Client: The target is a bacterial MarR family protein: MPSNERHWTFLTNHGHALVCISRDPDVRIRDIAELVGITERAAQSIVADLVEAGYVNRQRIGRRNRYEVNHDRPLRHELEADSRVGELLKVLQV

The starting nanobody is: EVQLLESGGGEVQPGGSLRLSCAASGFTSLPSLMSWYRQAPGKQREWVSTITKSGRGQYAESVKGRFTISRDNAKNTLYLQMSSLRAEDTAVYYCAATNYEPGGGYYTNYWGQGTLVTVKP

A model of the two together, with the target as the first chain:
């Protein structure tokens, strides 16, 4: 059943990056860029945002970064404010 | 015209192995993501695995450690090596390709016709 219909996403690029990291704590910036459909520069900026805001902890292990998602952090937008990261990830079956 | 053609399905005993292939053609550039989905009778189609253009694989929890996704970008061909097969892996397996628009937020999916995998009880 081939389809070439244009689709849109419910989540922002930040939300998608968070899902990538949750699924694969050893994910590389290039992988996030490809999975989300953005440039490596944009992916790097998004990961930096997540780390700076305390949603993701970044640790260097050998030559690679390893990430840890902070599931207890509340979501940012007031439409989302009663929910936490862990609840979002659970709904997405991550 | 974009075309995805799956092959390699068949019958296998529990604990057995199969290798699925998906030949892709008609794309102007390599798809950003290639994926396997499966649909068992009476169930919704479920995601199995995705691989990036650079070769990084991601897996549904139900198949981690048993399935390995890979792709050959020169041949534009996607593979799924399935091992330790179980009755619950019985399904039609679909190849999918995803092209993103720049900046994220929009994408186009292409689907194959599927190949049947039957794991005998």
């Amino acid at each position: 059943m081939p389809s070439n219909e244009r689709h849109w996403t419910f989540l922002t690029n930040h939300g998608h990056a968070l899902v990538c990291i949750s699924r694969d704590p050893d994910v590389r910036i290039r992988d996030i860029a490809e999975l989300v459909g953005i440039t490596e520069r944009a992916a790097q900026s998004i990961v930096a945002d997540l780390v700076e805001a305390g949603y993701v902890n970044r640790q260097r292990i050998g030559r690679r970064n390893r990430y840890e998602v902070n599931h207890d952090r509340p979501l940012r937008h007031e439409l989302e404010a009663d929910s936490r990261v862990g609840e979002l990830l659970k709904v997405l079956q991550v | 015209e974009v075309q995805l053609l799956e092959s390699g399905g068949g019958e296998v005993q529990p604990g057995g192995s199969l290798r699925l292939s998906c030949a892709a053609s008609g794309f102007t550039s390599l798809p950003s993501l290639m994926s396997w989905y499966r649909q068992a009778p009476g169930k919704q189609r479920e995601w199995v695995s995705t691989i990036t253009k650079s070769g990084r694989g991601q897996y549904a929890e139900s198949v981690k450690g048993r399935f390995t996704i890979s792709r050959d970008n020169a041949k534009n061909t996607l593979y799924l090596q399935m091992s330790s097969l179980r009755a619950e892996d019985t399904a039609v397996y679909y190849c999918a390709a995803t092209n993103y628009e720049p900046g994220g937020g929009y994408y186009t999916n292409y689907w194959g016709q599927g190949t049947l995998v039957t794991v005998k009880p």

How does it sit?

Consultant: Every structure and effect here comes from computational prediction, not measurement. With each chain numbered sequentially, the binder's CDR2 lies against target helix residues D31, E34 and L35. CDR3 follows the target's N-terminal loop, pairing backbones with H7 and T9, and also reaches target G37.

Client: Binder Y100 touches target L35, V36 and G37, hydrogen-bonding to L35's backbone. Which binds more tightly, Y100->S or this baseline?

Consultant: Neither; they look equivalent in the prediction. Serine keeps only the G37 contact, suggesting the ring adds little overall.

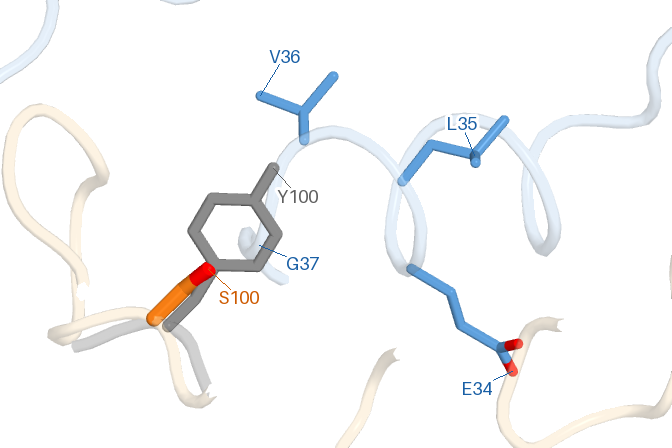
Y100->S near target E34 to G37, with the old side chain gray, the new orange and target residues blue. Dashes in these pictures mark polar contacts in a single prediction; some don't hold up in repeat predictions, and the text doesn't count them.

Client: In CDR3, G103's backbone hydrogen-bonds to target N13. Would you expect G103->F to help?

Consultant: No, it is expected to hinder engagement severely. No reliable pose emerges; perhaps the loop needs glycine's flexibility or small size.

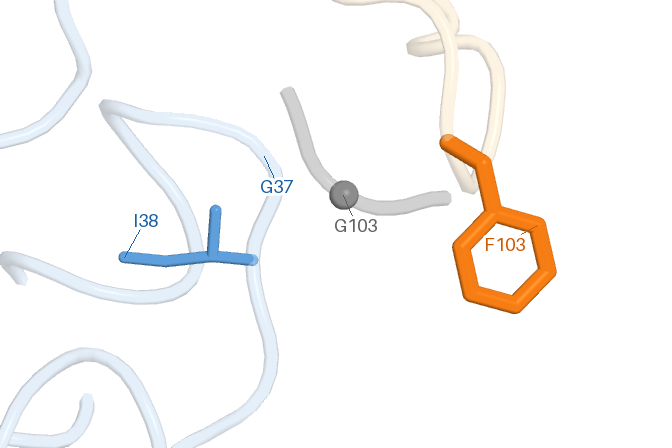
G103->F overlaid on the baseline pose, near target G37 and I38.

Client: Binder G104 pairs backbones with target G37. Does G104->I make a better or worse binder?

Consultant: A worse one, as modelled. Its placement is uncertain, but a branched side chain could obstruct that close backbone approach.

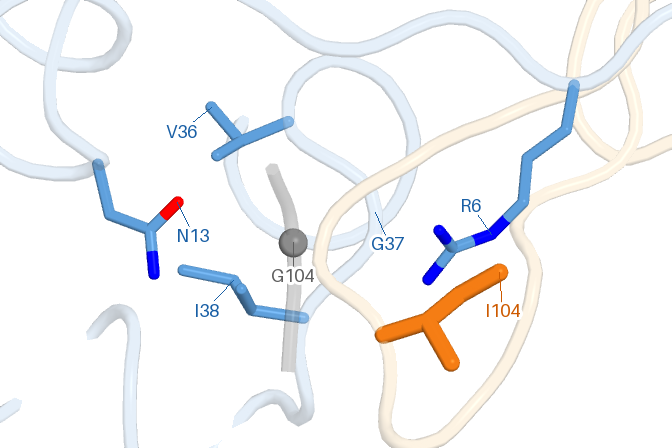
G104->I overlaid on the baseline pose, near target N13 and G37.

Client: In CDR2, K53's backbone hydrogen-bonds to target E34. Could K53->R boost binding?

Consultant: No, predicted binding falls. The charge is preserved, and there is no dependable pose to explain the loss.

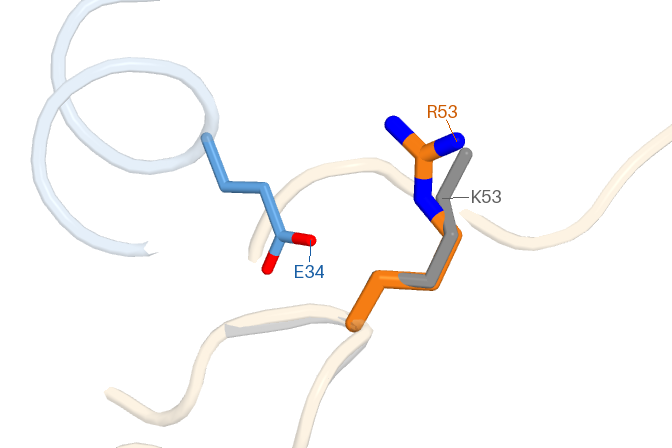
K53->R overlaid on the baseline pose, beside target E34.

Client: CDR3's N109 only grazes target S3, N4, E5 and H7. Does the N109->Y mutant bind more tightly?

Consultant: No, computed binding is essentially unchanged. Tyrosine skims the same residues, apparently finding nowhere to bury its ring.

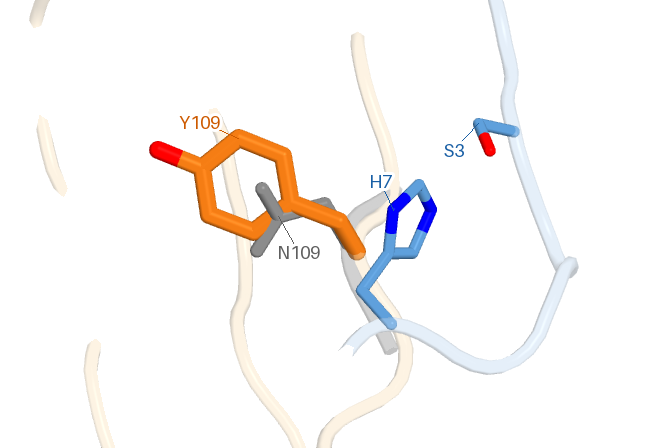
N109->Y near target S3 and H7.

Client: CDR2's Q58 rests against target L35, while binder G103 bonds to target N13. Which way does binding move with Q58->D + G103->Y?

Consultant: Sharply downward in the prediction, with no trustworthy pose. A ring at 103 may again be responsible, but the aspartate's share cannot be separated.

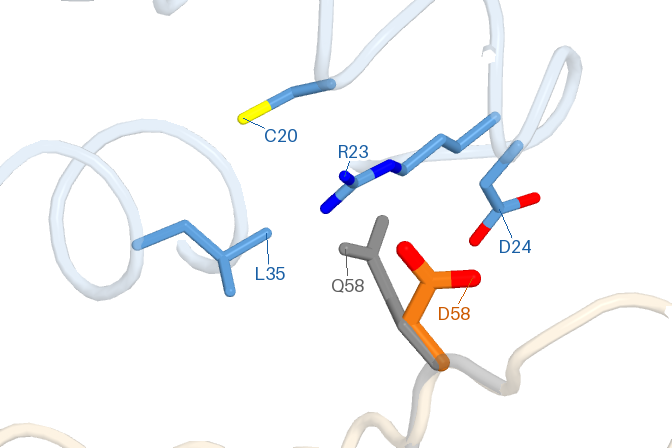
Q58->D overlaid on the baseline pose, near target C20, R23, D24 and L35.

Client: Back to binder Y100, lying against target L35 to G37. Which binds more tightly, Y100->I or the baseline?

Consultant: The mutant is predicted to, and becomes the baseline. Isoleucine touches target V36 and G37, and binder G103 gains a backbone hydrogen bond with G37. A compact hydrophobic group may let the loop settle while supplying packing that serine cannot.

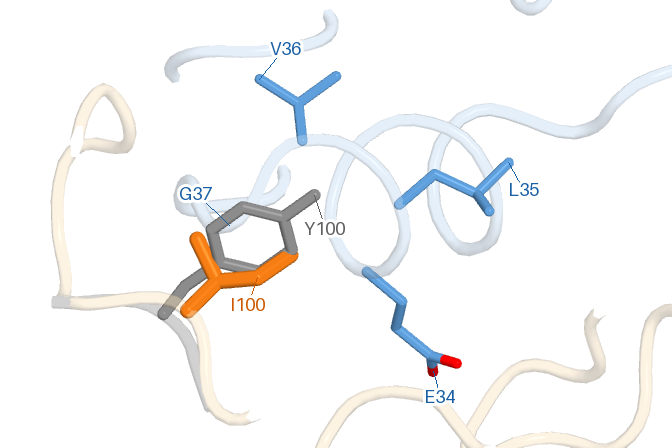
Y100->I near target L35, V36 and G37.

Client: CDR2's T52 hydrogen-bonds to target E34 and touches both it and L35. Should T52->P help?

Consultant: No, modelled engagement seems unaffected, so threonine stays. Proline keeps only the E34 packing, but binder Q58 gains a hydrogen bond to target C20's backbone, possibly compensating.

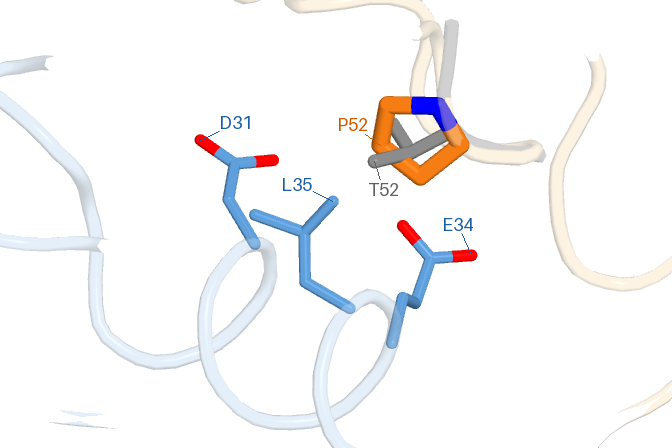
T52->P near target D31, E34 and L35.

Client: CDR2's T50 brushes target L35, and CDR3's Y110 contacts and hydrogen-bonds to target N4. Is T50->N + Y110->P better or worse?

Consultant: Far worse, by prediction, with no settled pose. Proline removes the ring and may distort CDR3, though either mutation could be responsible.

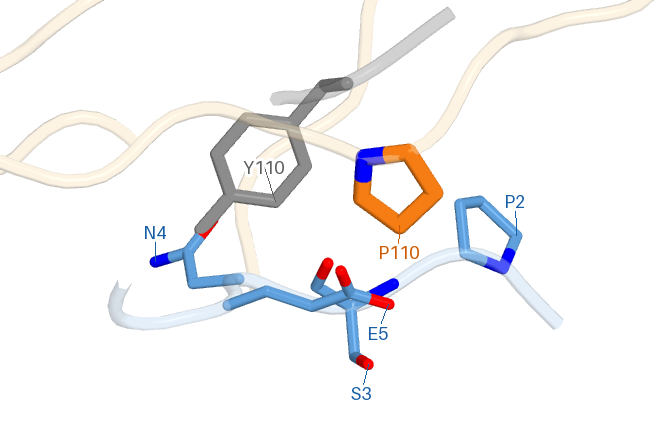
Y110->P near target P2 to E5.

Client: CDR1's L33 leans on target L35. Could L33->Y boost binding?

Consultant: No, it is expected to reduce it. Tyrosine still meets L35, but CDR2's contacts shift: despite gains elsewhere, binder R56 loses its salt bridge to target D31, and binder Q58 leaves L35. The ring may crowd this patch.

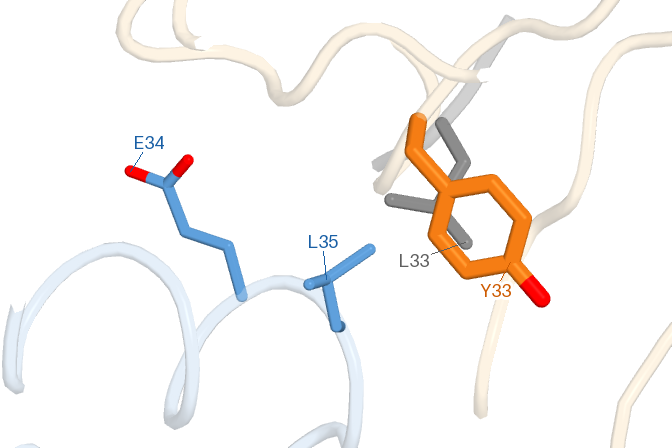
L33->Y near target E34 and L35.

Client: CDR2's R56 forms salt bridges with target D24 and D31 and bonds to D26's backbone, but sits near target R64. Does R56->Y bind more tightly?

Consultant: Yes, as computed, and it becomes the baseline. Tyrosine hydrogen-bonds to target D24 and lies against V27, D31 and L35. Binder Q58 trades L35 for a bond to target C20's backbone. Broader packing and less charge repulsion plausibly outweigh the lost salt bridges.

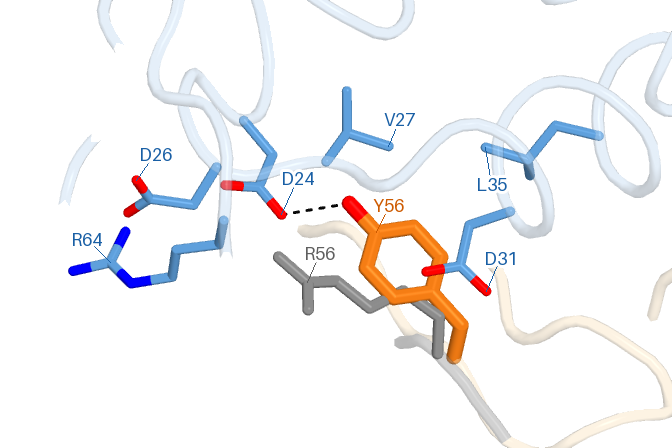
R56->Y among target D24, V27, D31, L35 and R64.

Client: CDR3's E101 forms a salt bridge with target R6. Which way does E101->W move binding?

Consultant: Nowhere; the prediction stays flat, and glutamate remains. Tryptophan still touches R6, and new hydrogen bonds from binder G105 and T108 to target T9 and E5 may offset the missing charge pair.

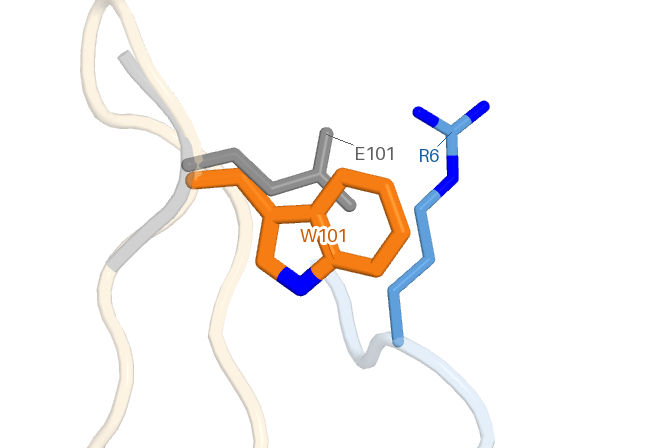
E101->W beside target R6.

Client: CDR2's S54 bonds to target E34 through side chain and backbone, while binder G104 pairs with target G37. Which binds more tightly, S54->K + G104->I or the baseline?

Consultant: The baseline, by a wide predicted margin. Lysine touches E34 but keeps only the backbone bond, isoleucine makes no consistent contact, and binder G103 loses target N13. G104->I hurts alone, so it probably contributes here.

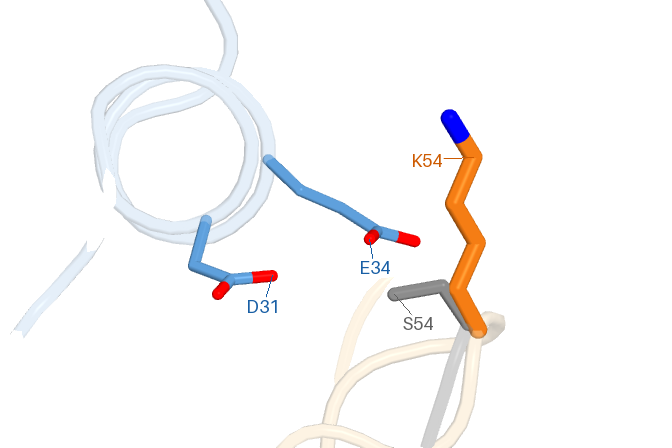
S54->K near target D31 and E34.

Client: Binder L33 still rests on target L35. Would you expect L33->F to help?

Consultant: No, it greatly hinders modelled engagement. The L35 contact persists, while binder framework K64 loses its bond to target R23's backbone. Both rings fare poorly here, suggesting excess bulk, though the contacts hardly explain so large a drop.

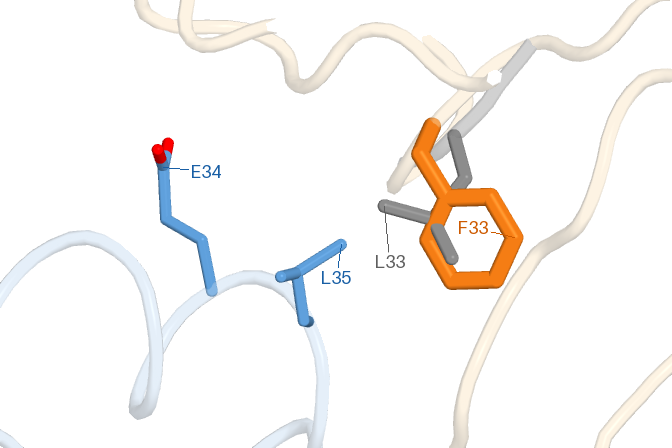
L33->F near target E34 and L35.

Client: In CDR3, N99 has no lasting target contact, and T108 touches target N4. Does N99->F + T108->S make a better or worse binder?

Consultant: A better one, by prediction, and both mutations join the baseline. Serine hydrogen-bonds to N4, while phenylalanine still lacks a stable contact. The new bond or an effect on loop shape could matter; neither mutation can be credited alone.

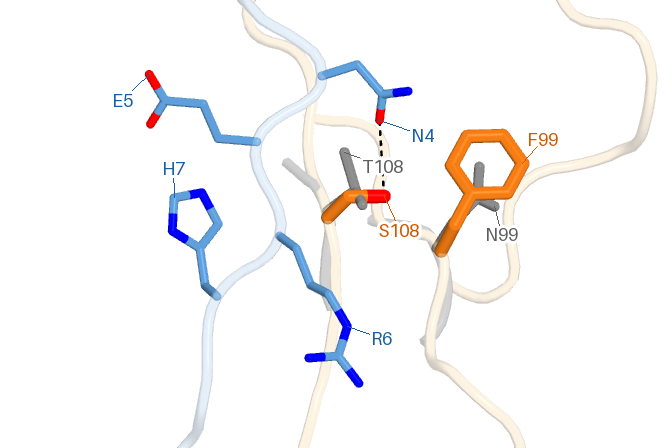
N99->F + T108->S, with target N4 to H7.

Client: Binder S108 and N109 now hydrogen-bond to target N4 and H7, respectively. Could S108->T + N109->T boost binding?

Consultant: No, predicted binding stays level, and the baseline stands. Both bonds disappear: T108 rests on N4 and T109 grazes target S3. Binder K53 also loses its bond to target E34, while binder Q58 gains one to target R23, perhaps compensating. The two CDR3 bonds appear dispensable.

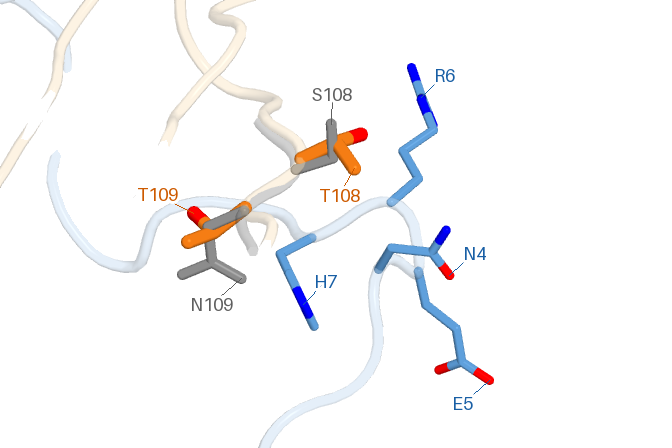
S108->T + N109->T, with target N4 to H7.

Client: Which design ranks highest overall?

Consultant: R56->Y + N99->F + Y100->I + T108->S, with a confidently modelled interface and far better predicted binding than the start: EVQLLESGGGEVQPGGSLRLSCAASGFTSLPSLMSWYRQAPGKQREWVSTITKSGYGQYAESVKGRFTISRDNAKNTLYLQMSSLRAEDTAVYYCAATFIEPGGGYYSNYWGQGTLVTVKP

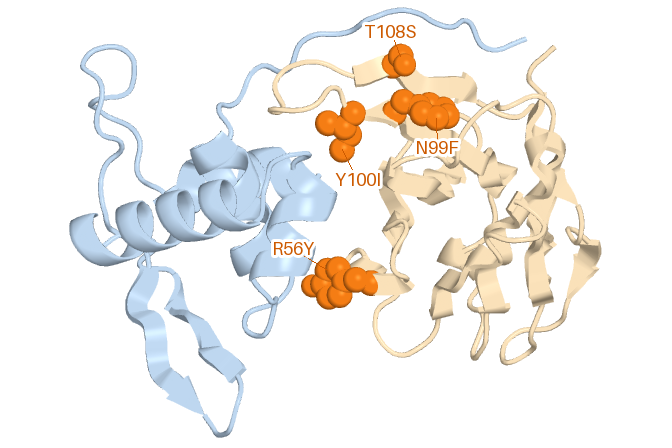
The final complex, with the target pale blue, the binder pale orange and changed side chains as orange spheres.

Client: What does this target want from a binder?

Consultant: The predictions favor tyrosine at binder position 56, combining a hydrogen bond to target D24 with packing around V27 and L35, and compact, hydrophobic isoleucine at binder 100 against target V36 and G37. Binder T52, K53 and S54 supply hydrogen bonds to target E34, although proline is tolerated at 52.

In CDR3, they favor glycines at 103 and 104, whose backbones meet target N13 and G37, with binder G105 to Y110 running along the target's N-terminal loop. Binder F99 and S108 are favored as a pair, while 101 and 109 look permissive.

They argue against aromatic rings at binder 33 or 103, isoleucine at 104, arginine at 53, and the combination T50->N + Y110->P.